A nanobody against a YdhG-like domain-containing protein from Bacteroidota

Target sequence: MIVNYNEAYNQGMRMNTTISSFAEYLQNIPEESKPKLLELMAIIKEAVPQAEEGISYGIPTYKYLGGLVAVGATKKHVAFYVMSNSVLNHFENQLIGMDYATGTIRFKFDGVLPKNLIQEIVKIRVEDNEYIYSQRKTKKK

Starting nanobody: QVQLVESGGGLVQPGRSLRLSCAASGYDLSKFYTAWYRQAPGKQRELVASIFKDGSTNYADSVKGRFTISRDNGKNTVYLQMNSLKPEDTAVYYCNVRRLNYWGQGTQVTVSS

Predicted complex (target, then binder):
Amino acid sequence: MIVNYNEAYNQGMRMNTTISSFAEYLQNIPEESKPKLLELMAIIKEAVPQAEEGISYGIPTYKYLGGLVAVGATKKHVAFYVMSNSVLNHFENQLIGMDYATGTIRFKFDGVLPKNLIQEIVKIRVEDNEYIYSQRKTKKK
Amino acid sequence: QVQLVESGGGLVQPGRSLRLSCAASGYDLSKFYTAWYRQAPGKQRELVASIFKDGSTNYADSVKGRFTISRDNGKNTVYLQMNSLKPEDTAVYYCNVRRLNYWGQGTQVTVSS
């Protein structure tokens, strides 16, 4: 699954290429986006506290046996990059009425985050990465 | 061949309990995400409860505190314990496994006074 980082960049998520941490990223985004992005980050952290946090392609990225999910902010919304169309298709009924596209869900600053759905998505992404990793180890033997 | 069989549904009065079973053969449920879904007439299928490979669980808000999903690896079976049943819980219940593209026939739960 290819993450659509170009979409994030084209929607006004302009990143200083020297940003190296979540804290630095937060200092360089619109003030009105910070509360919602922090809320999204907390939801993800609760679900996958073991994930490595870093910056990839200028945005906050969570990693666990590869790329897991990523988050970002624009002037208009907070973006949750699921990195899997298969996962989004699985939840298509729960996504009705939401703003989503290839591998990405977008949240308005004044909306309520669907915590249970986000955590379900993140945990399935963990299991998908574990499965893919186990397949690579099996093939080497 | 891989098979998933849902059972345990029935007609019950409000406030009563039922335990649903999802038994698998030819497929190890302990290695994958498994979830219970339900679909009432004229409504979309909704996620009710899920259990992950590591044993952790998640629930829809409408059932949290009343329903419990669990897994018995020795029997290769996932259960849904449904307590304090309400008429709104009336639906066909399905189990589904993430890596298996399979939906069984389901088991009917009807909660009516």

The site is mostly helical. One stretch of the target presents S86, V87, H90 and F91, and another runs from N116 to Y131, where the hydrophobic I124 lies among the charged E120, K123, E127, D128 and E130. Residues are numbered sequentially along each chain, not by an antibody scheme. All structures and outcomes here are computed, and none has been confirmed by experiment. Every change is made to the binder, and each candidate is built from and compared with the working design, the best one so far.

Candidate 1. Two changes are made to the binder: F52W+R98A. F52, in CDR2, rests against the target's E120, K123 and E127, while R98, in CDR3, hydrogen-bonds to target S86, touches I124 and forms a salt bridge with D128. The predicted outcome for binding is a large decline. No reliable complex emerges, so there are no new contacts to read. Alanine cannot reach as arginine does, and tryptophan may be too bulky, but the two effects cannot be separated.

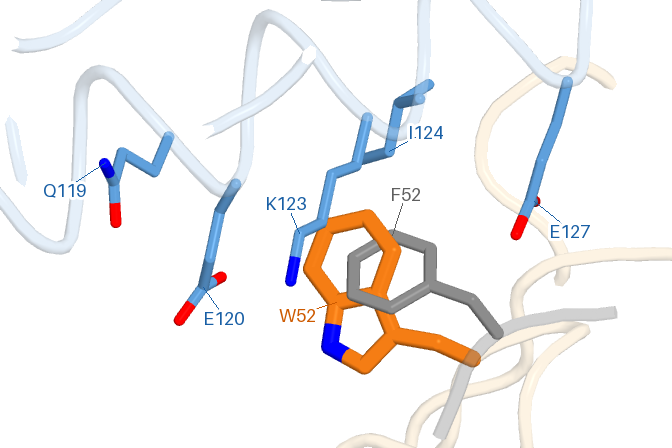
F52W beside target E120, K123, I124 and E127, with the old side chain in gray, the new one in orange and target residues in blue. Only one of the repeated predictions is pictured each time, with dashes for its possible hydrogen bonds; a bond that most other predictions lack is treated as absent in the text.

Candidate 2. N58F replaces a CDR2 asparagine that hydrogen-bonds to the target's E120. Set against the target, this variant shows a large gain in predicted affinity. The phenyl ring lies across target N116, Q119, E120 and K123. Elsewhere, binder Y33 picks up target H90, and binder L47 shifts from E120 to F91. These helix residues have polar tips but carbon-rich stems, and covering them with a flat ring is probably worth more than the lost hydrogen bond. N58F is carried forward.

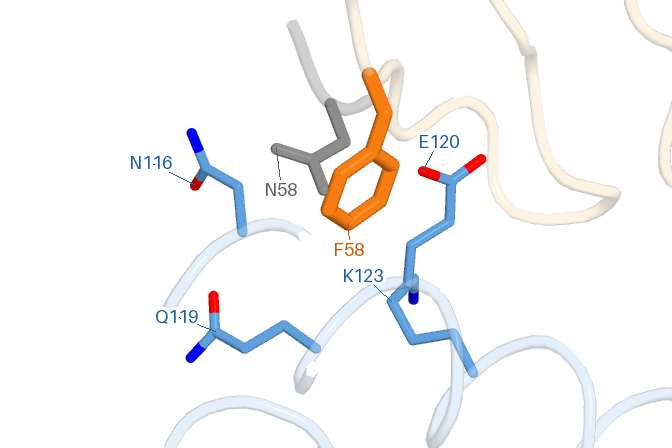
N58F with target N116, Q119, E120 and K123.

Candidate 3. Y33R+R99I alters CDR1 and CDR3. Y33 hydrogen-bonds to the target's H90 and E120, leans on I124 and bonds to E127 through its backbone; R99 pairs with target D128 and touches Y131. Modelled binding improves over the working design. R33 retains those partners and now forms a salt bridge with E120, while I99 sits against D128 and Y131 without a charge pair. A positive charge beside E120 plausibly helps, although neither change is tested alone. Both enter the working design.

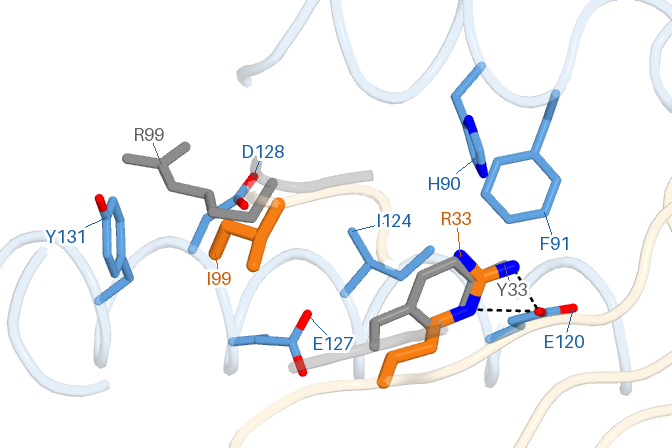
Y33R+R99I with target H90, E120, I124, E127, D128 and Y131.

Candidate 4. F58Y+R98E changes the ring lying over the target's N116, Q119, E120 and K123, and the arginine that now contacts target S86, H90 and D128. The computed verdict on binding: much worse. Y58 touches only F91 and E120, and E98 only H90. Binder R33 also leaves H90 and E120 for salt bridges with E127 and D128. A negative charge near D128 is a likely cost, though the added hydroxyl may also unsettle the ring. The working design stays as it is.

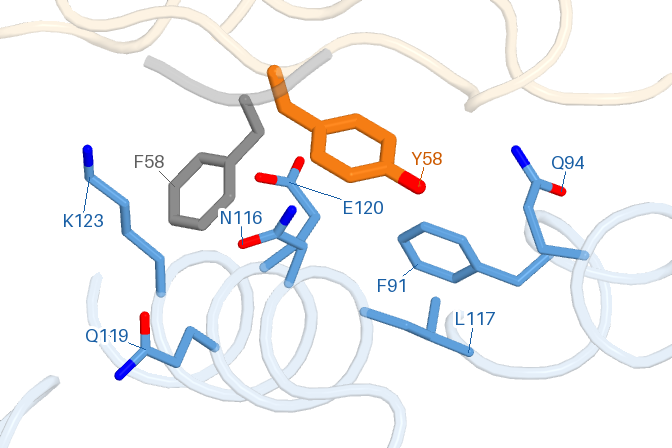
F58Y with target F91, N116, Q119, E120 and K123.

Candidate 5. F52V+F58M replaces both CDR2 phenylalanines, F52 on the target's E120, K123 and I124, and F58 on its N116, Q119, E120 and K123. The pair is predicted to be strongly unfavorable for binding, and the nanobody cannot be placed with confidence. Valine is short and methionine flexible, so hydrophobic character alone seems a poor substitute for two rigid rings. Neither change is kept.

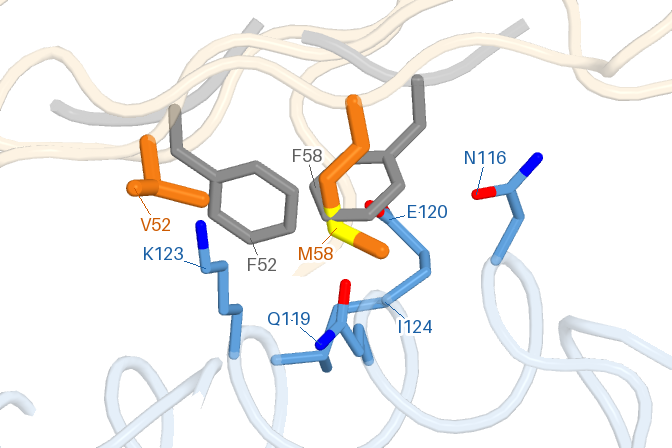
F52V+F58M with target N116, Q119, E120, K123 and I124.

Candidate 6. The binder receives R33Y+F58S. R33 engages the target's H90, E120, I124 and E127, and F58 covers the target helix from N116 to K123. The expected outcome for binding is a decline. Y33 keeps H90, I124 and the backbone bond to E127, but not E120. S58 hydrogen-bonds to E120, while binder S50 loses its own bond there. The serine's bond apparently cannot make up for the missing ring and salt bridge, and the pair is set aside.

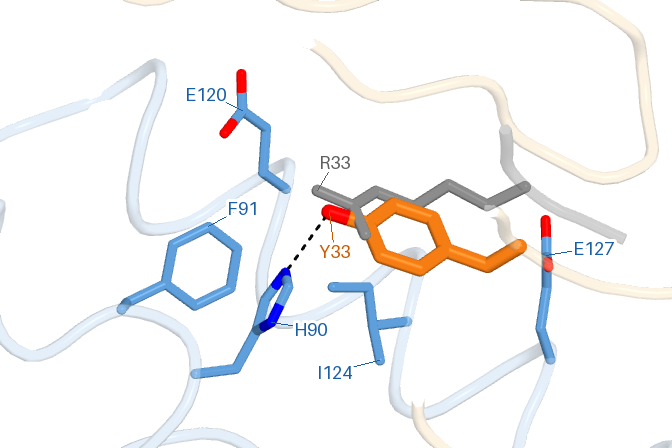
R33Y with target H90, F91, E120, I124 and E127.

Candidate 7. In K53Y+I99H, the outgoing CDR2 lysine forms a salt bridge with the target's E130, and the isoleucine rests on target D128 and Y131. This variant shows a loss in predicted affinity. Y53 lies against E127 instead, while H99 keeps both of the isoleucine's neighbors and adds a hydrogen bond to D128. Since position 99 gives up no partner, the missing E130 salt bridge is the likelier cause, though it is not isolated. The working design is unchanged.

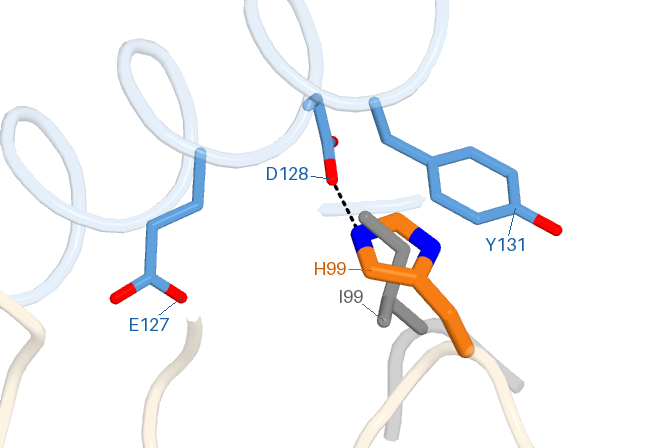
I99H with target E127, D128 and Y131.

Candidate 8. R33K+R98S replaces the arginines that pair with the target's E120 and D128, respectively, both of which also contact its H90. Computed binding deteriorates sharply from the working design, and no trustworthy binding mode is found. Lysine keeps the charge but lacks arginine's broad hydrogen-bonding head, and serine is probably too short to span the space at 98. Either could be responsible, and both are dropped.

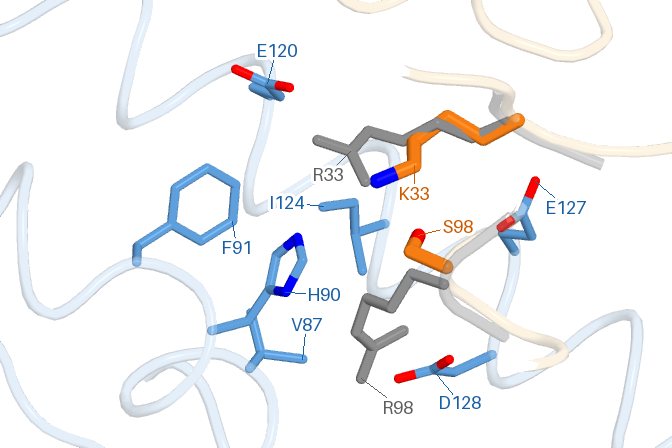
R33K+R98S laid onto the earlier design's pose, with target V87, H90, E120, I124 and D128.

Candidate 9. R33A+F58R removes the side chain that reaches the target's H90, E120 and I124, and puts an arginine in place of the ring beside target E120 and K123. The modelled verdict on binding: far worse. The position of the nanobody is again uncertain. Moving the positive charge to 58 does not appear to replace it at 33, perhaps because it would lie near the target's own K123 and the ring is lost as well. The pair is discarded.

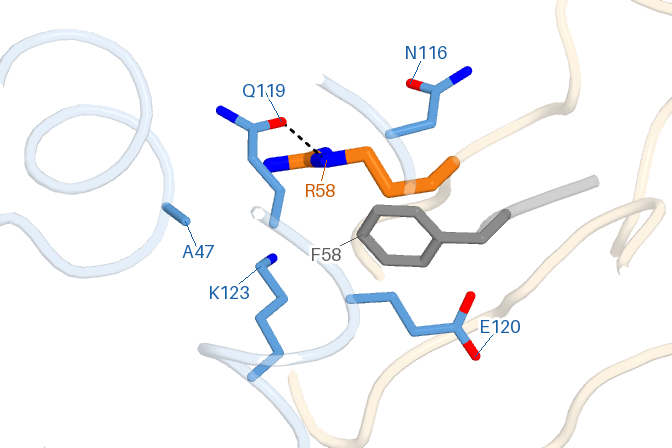
F58R with target N116, Q119, E120 and K123.

Candidate 10. N96Q+I99V lengthens a CDR3 residue that only grazes the target's H90 and shortens the one against target D128 and Y131. The pair is predicted to be about neutral for binding. Q96 still just brushes H90, and V99 keeps Y131 while letting go of D128. This suggests that small adjustments at these two positions matter little. The working design keeps N96 and I99.

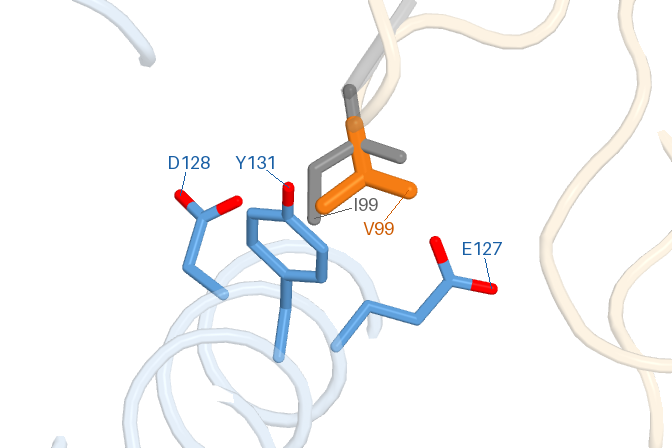
I99V with target E127, D128 and Y131.

Candidate 11. The next changes are F52W+I99E. F52 sits on the target's E120, K123 and I124, and I99 on its D128 and Y131. The predicted outcome for binding is a steep decline, with no dependable complex to inspect. Glutamate would face the like-charged D128, and tryptophan may crowd the helix. F52W has now appeared in two poor candidates, but each time with another plausible culprit. Neither change is retained.

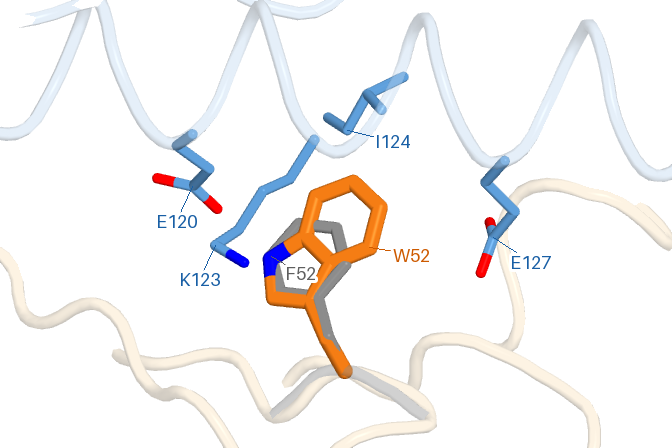
F52W laid onto the earlier design's pose, with target E120, K123, I124 and E127.

Candidate 12. R33H+F58L replaces the arginine bridging the target's H90 and E120, and the ring spanning target N116, Q119, E120 and K123. The variant shows a loss in computed affinity. H33 hydrogen-bonds to E120 and keeps I124 and E127, but has no salt bridge and misses H90. L58 reaches only Q119 and E120. Each seems to do just part of its predecessor's job, and the working design stands.

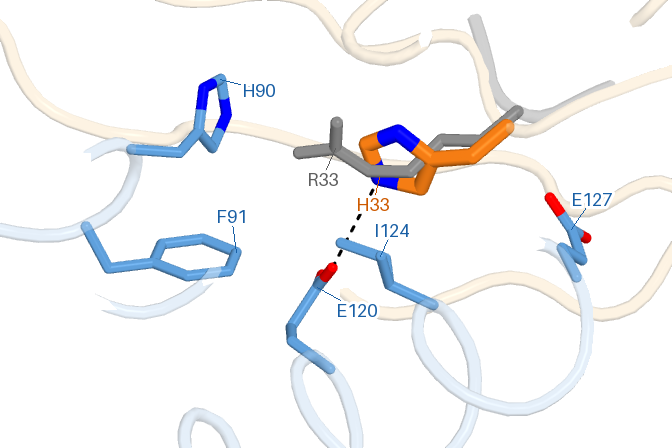
R33H with target H90, F91, E120, I124 and E127.

Candidate 13. R98Y+I99Q changes adjacent CDR3 residues. R98 hydrogen-bonds to the target's S86, touches H90 and pairs with D128, while I99 contacts target D128 and Y131. Predicted binding improves over the working design. Y98 nestles against S86, V87, H90 and I124 and hydrogen-bonds to the backbone of V87, whereas Q99 only skims I124, E127 and D128. Binder K53 regains its backbone bond to target E127, and R33 releases H90. Position 98 evidently does not need a positive charge; a ring filling the space between the helices may serve better, although Q99 could contribute. Both changes are carried forward.

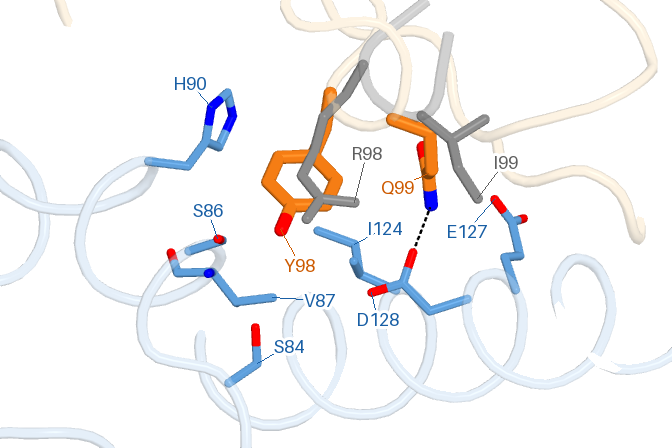
R98Y+I99Q with target S86, V87, H90, I124, E127 and D128.

Candidate 14. Y98E+Q99R replaces the tyrosine set among the target's S86, V87, H90 and I124, and the glutamine lying loosely by target I124, E127 and D128. The predicted verdict on binding: much worse. E98 makes only glancing contact with H90 and I124, and binder W103 loses target H90. R99 restores its original salt bridge with D128 and contact with Y131, yet this does not compensate. Trading the ring for an acid is the probable cause, in keeping with candidate 4. The pair is not adopted.

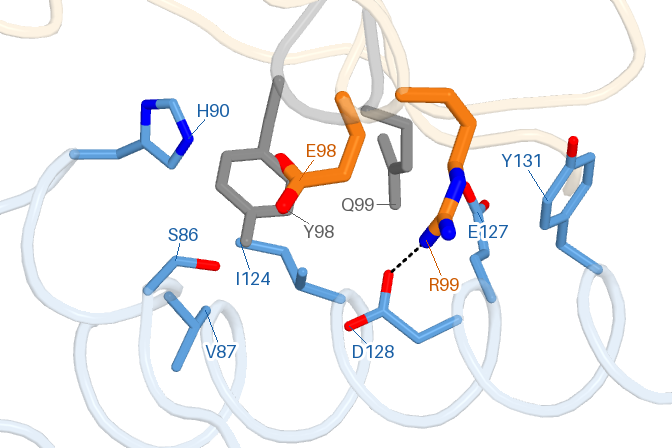
Y98E+Q99R with target S86, V87, H90, I124, D128 and Y131.

Candidate 15. R33F+F52E acts on two residues that share the target's E120 and I124. R33 forms the salt bridge with E120 and a backbone bond to E127, and F52 also touches target K123. The pair is expected to be highly unfavorable for binding, and no convincing placement results. It removes a positive charge and adds a negative one beside E120 and E127, which likely outweighs any attraction to K123. The working design is retained.

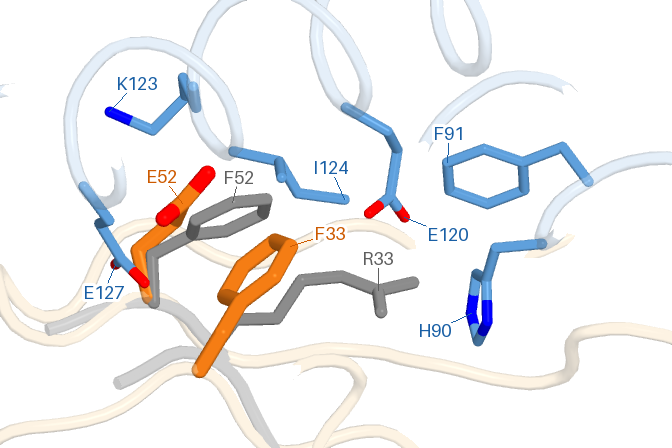
R33F+F52E laid onto the earlier design's pose, with target E120, K123, I124 and E127.

The best design overall is candidate 13, which differs from the start by Y33R+N58F+R98Y+R99Q. It has a confidently modelled interface and is predicted to bind far better than the starting nanobody.

Final sequence: QVQLVESGGGLVQPGRSLRLSCAASGYDLSKFRTAWYRQAPGKQRELVASIFKDGSTFYADSVKGRFTISRDNGKNTVYLQMNSLKPEDTAVYYCNVYQLNYWGQGTQVTVSS

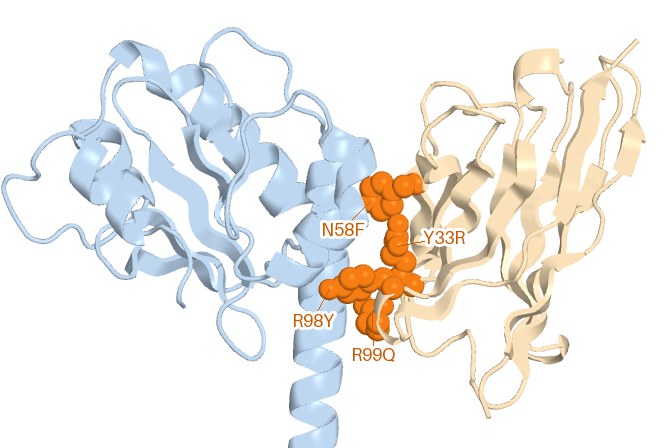
The whole final complex, with the target in pale blue, the binder in pale orange and the side chains that differ from the start as orange spheres.

For this target, the predictions favor aromatic rings against the helices, with positive charges placed beside its glutamates. The clearest preference, and the only one shown by a single change, is phenylalanine at binder position 58, over target N116, Q119, E120 and K123. Paired changes point to tyrosine at 98, among target S86, V87, H90 and I124, to arginine at 33, facing target E120, and to keeping F52 on target E120, K123 and I124. Binder K53 also seems worth keeping for its salt bridge with target E130. Position 99 looks more forgiving, accommodating isoleucine, valine or glutamine.

The predictions argue against acidic side chains at binder positions 52, 98 and 99, near the target's E120, E127 and D128, against small residues at 33 and 98, and against assuming that a similar residue will do, such as tryptophan at 52, tyrosine at 58 or lysine at 33. Each of these warnings comes from paired changes, so the blame on any one residue remains an inference.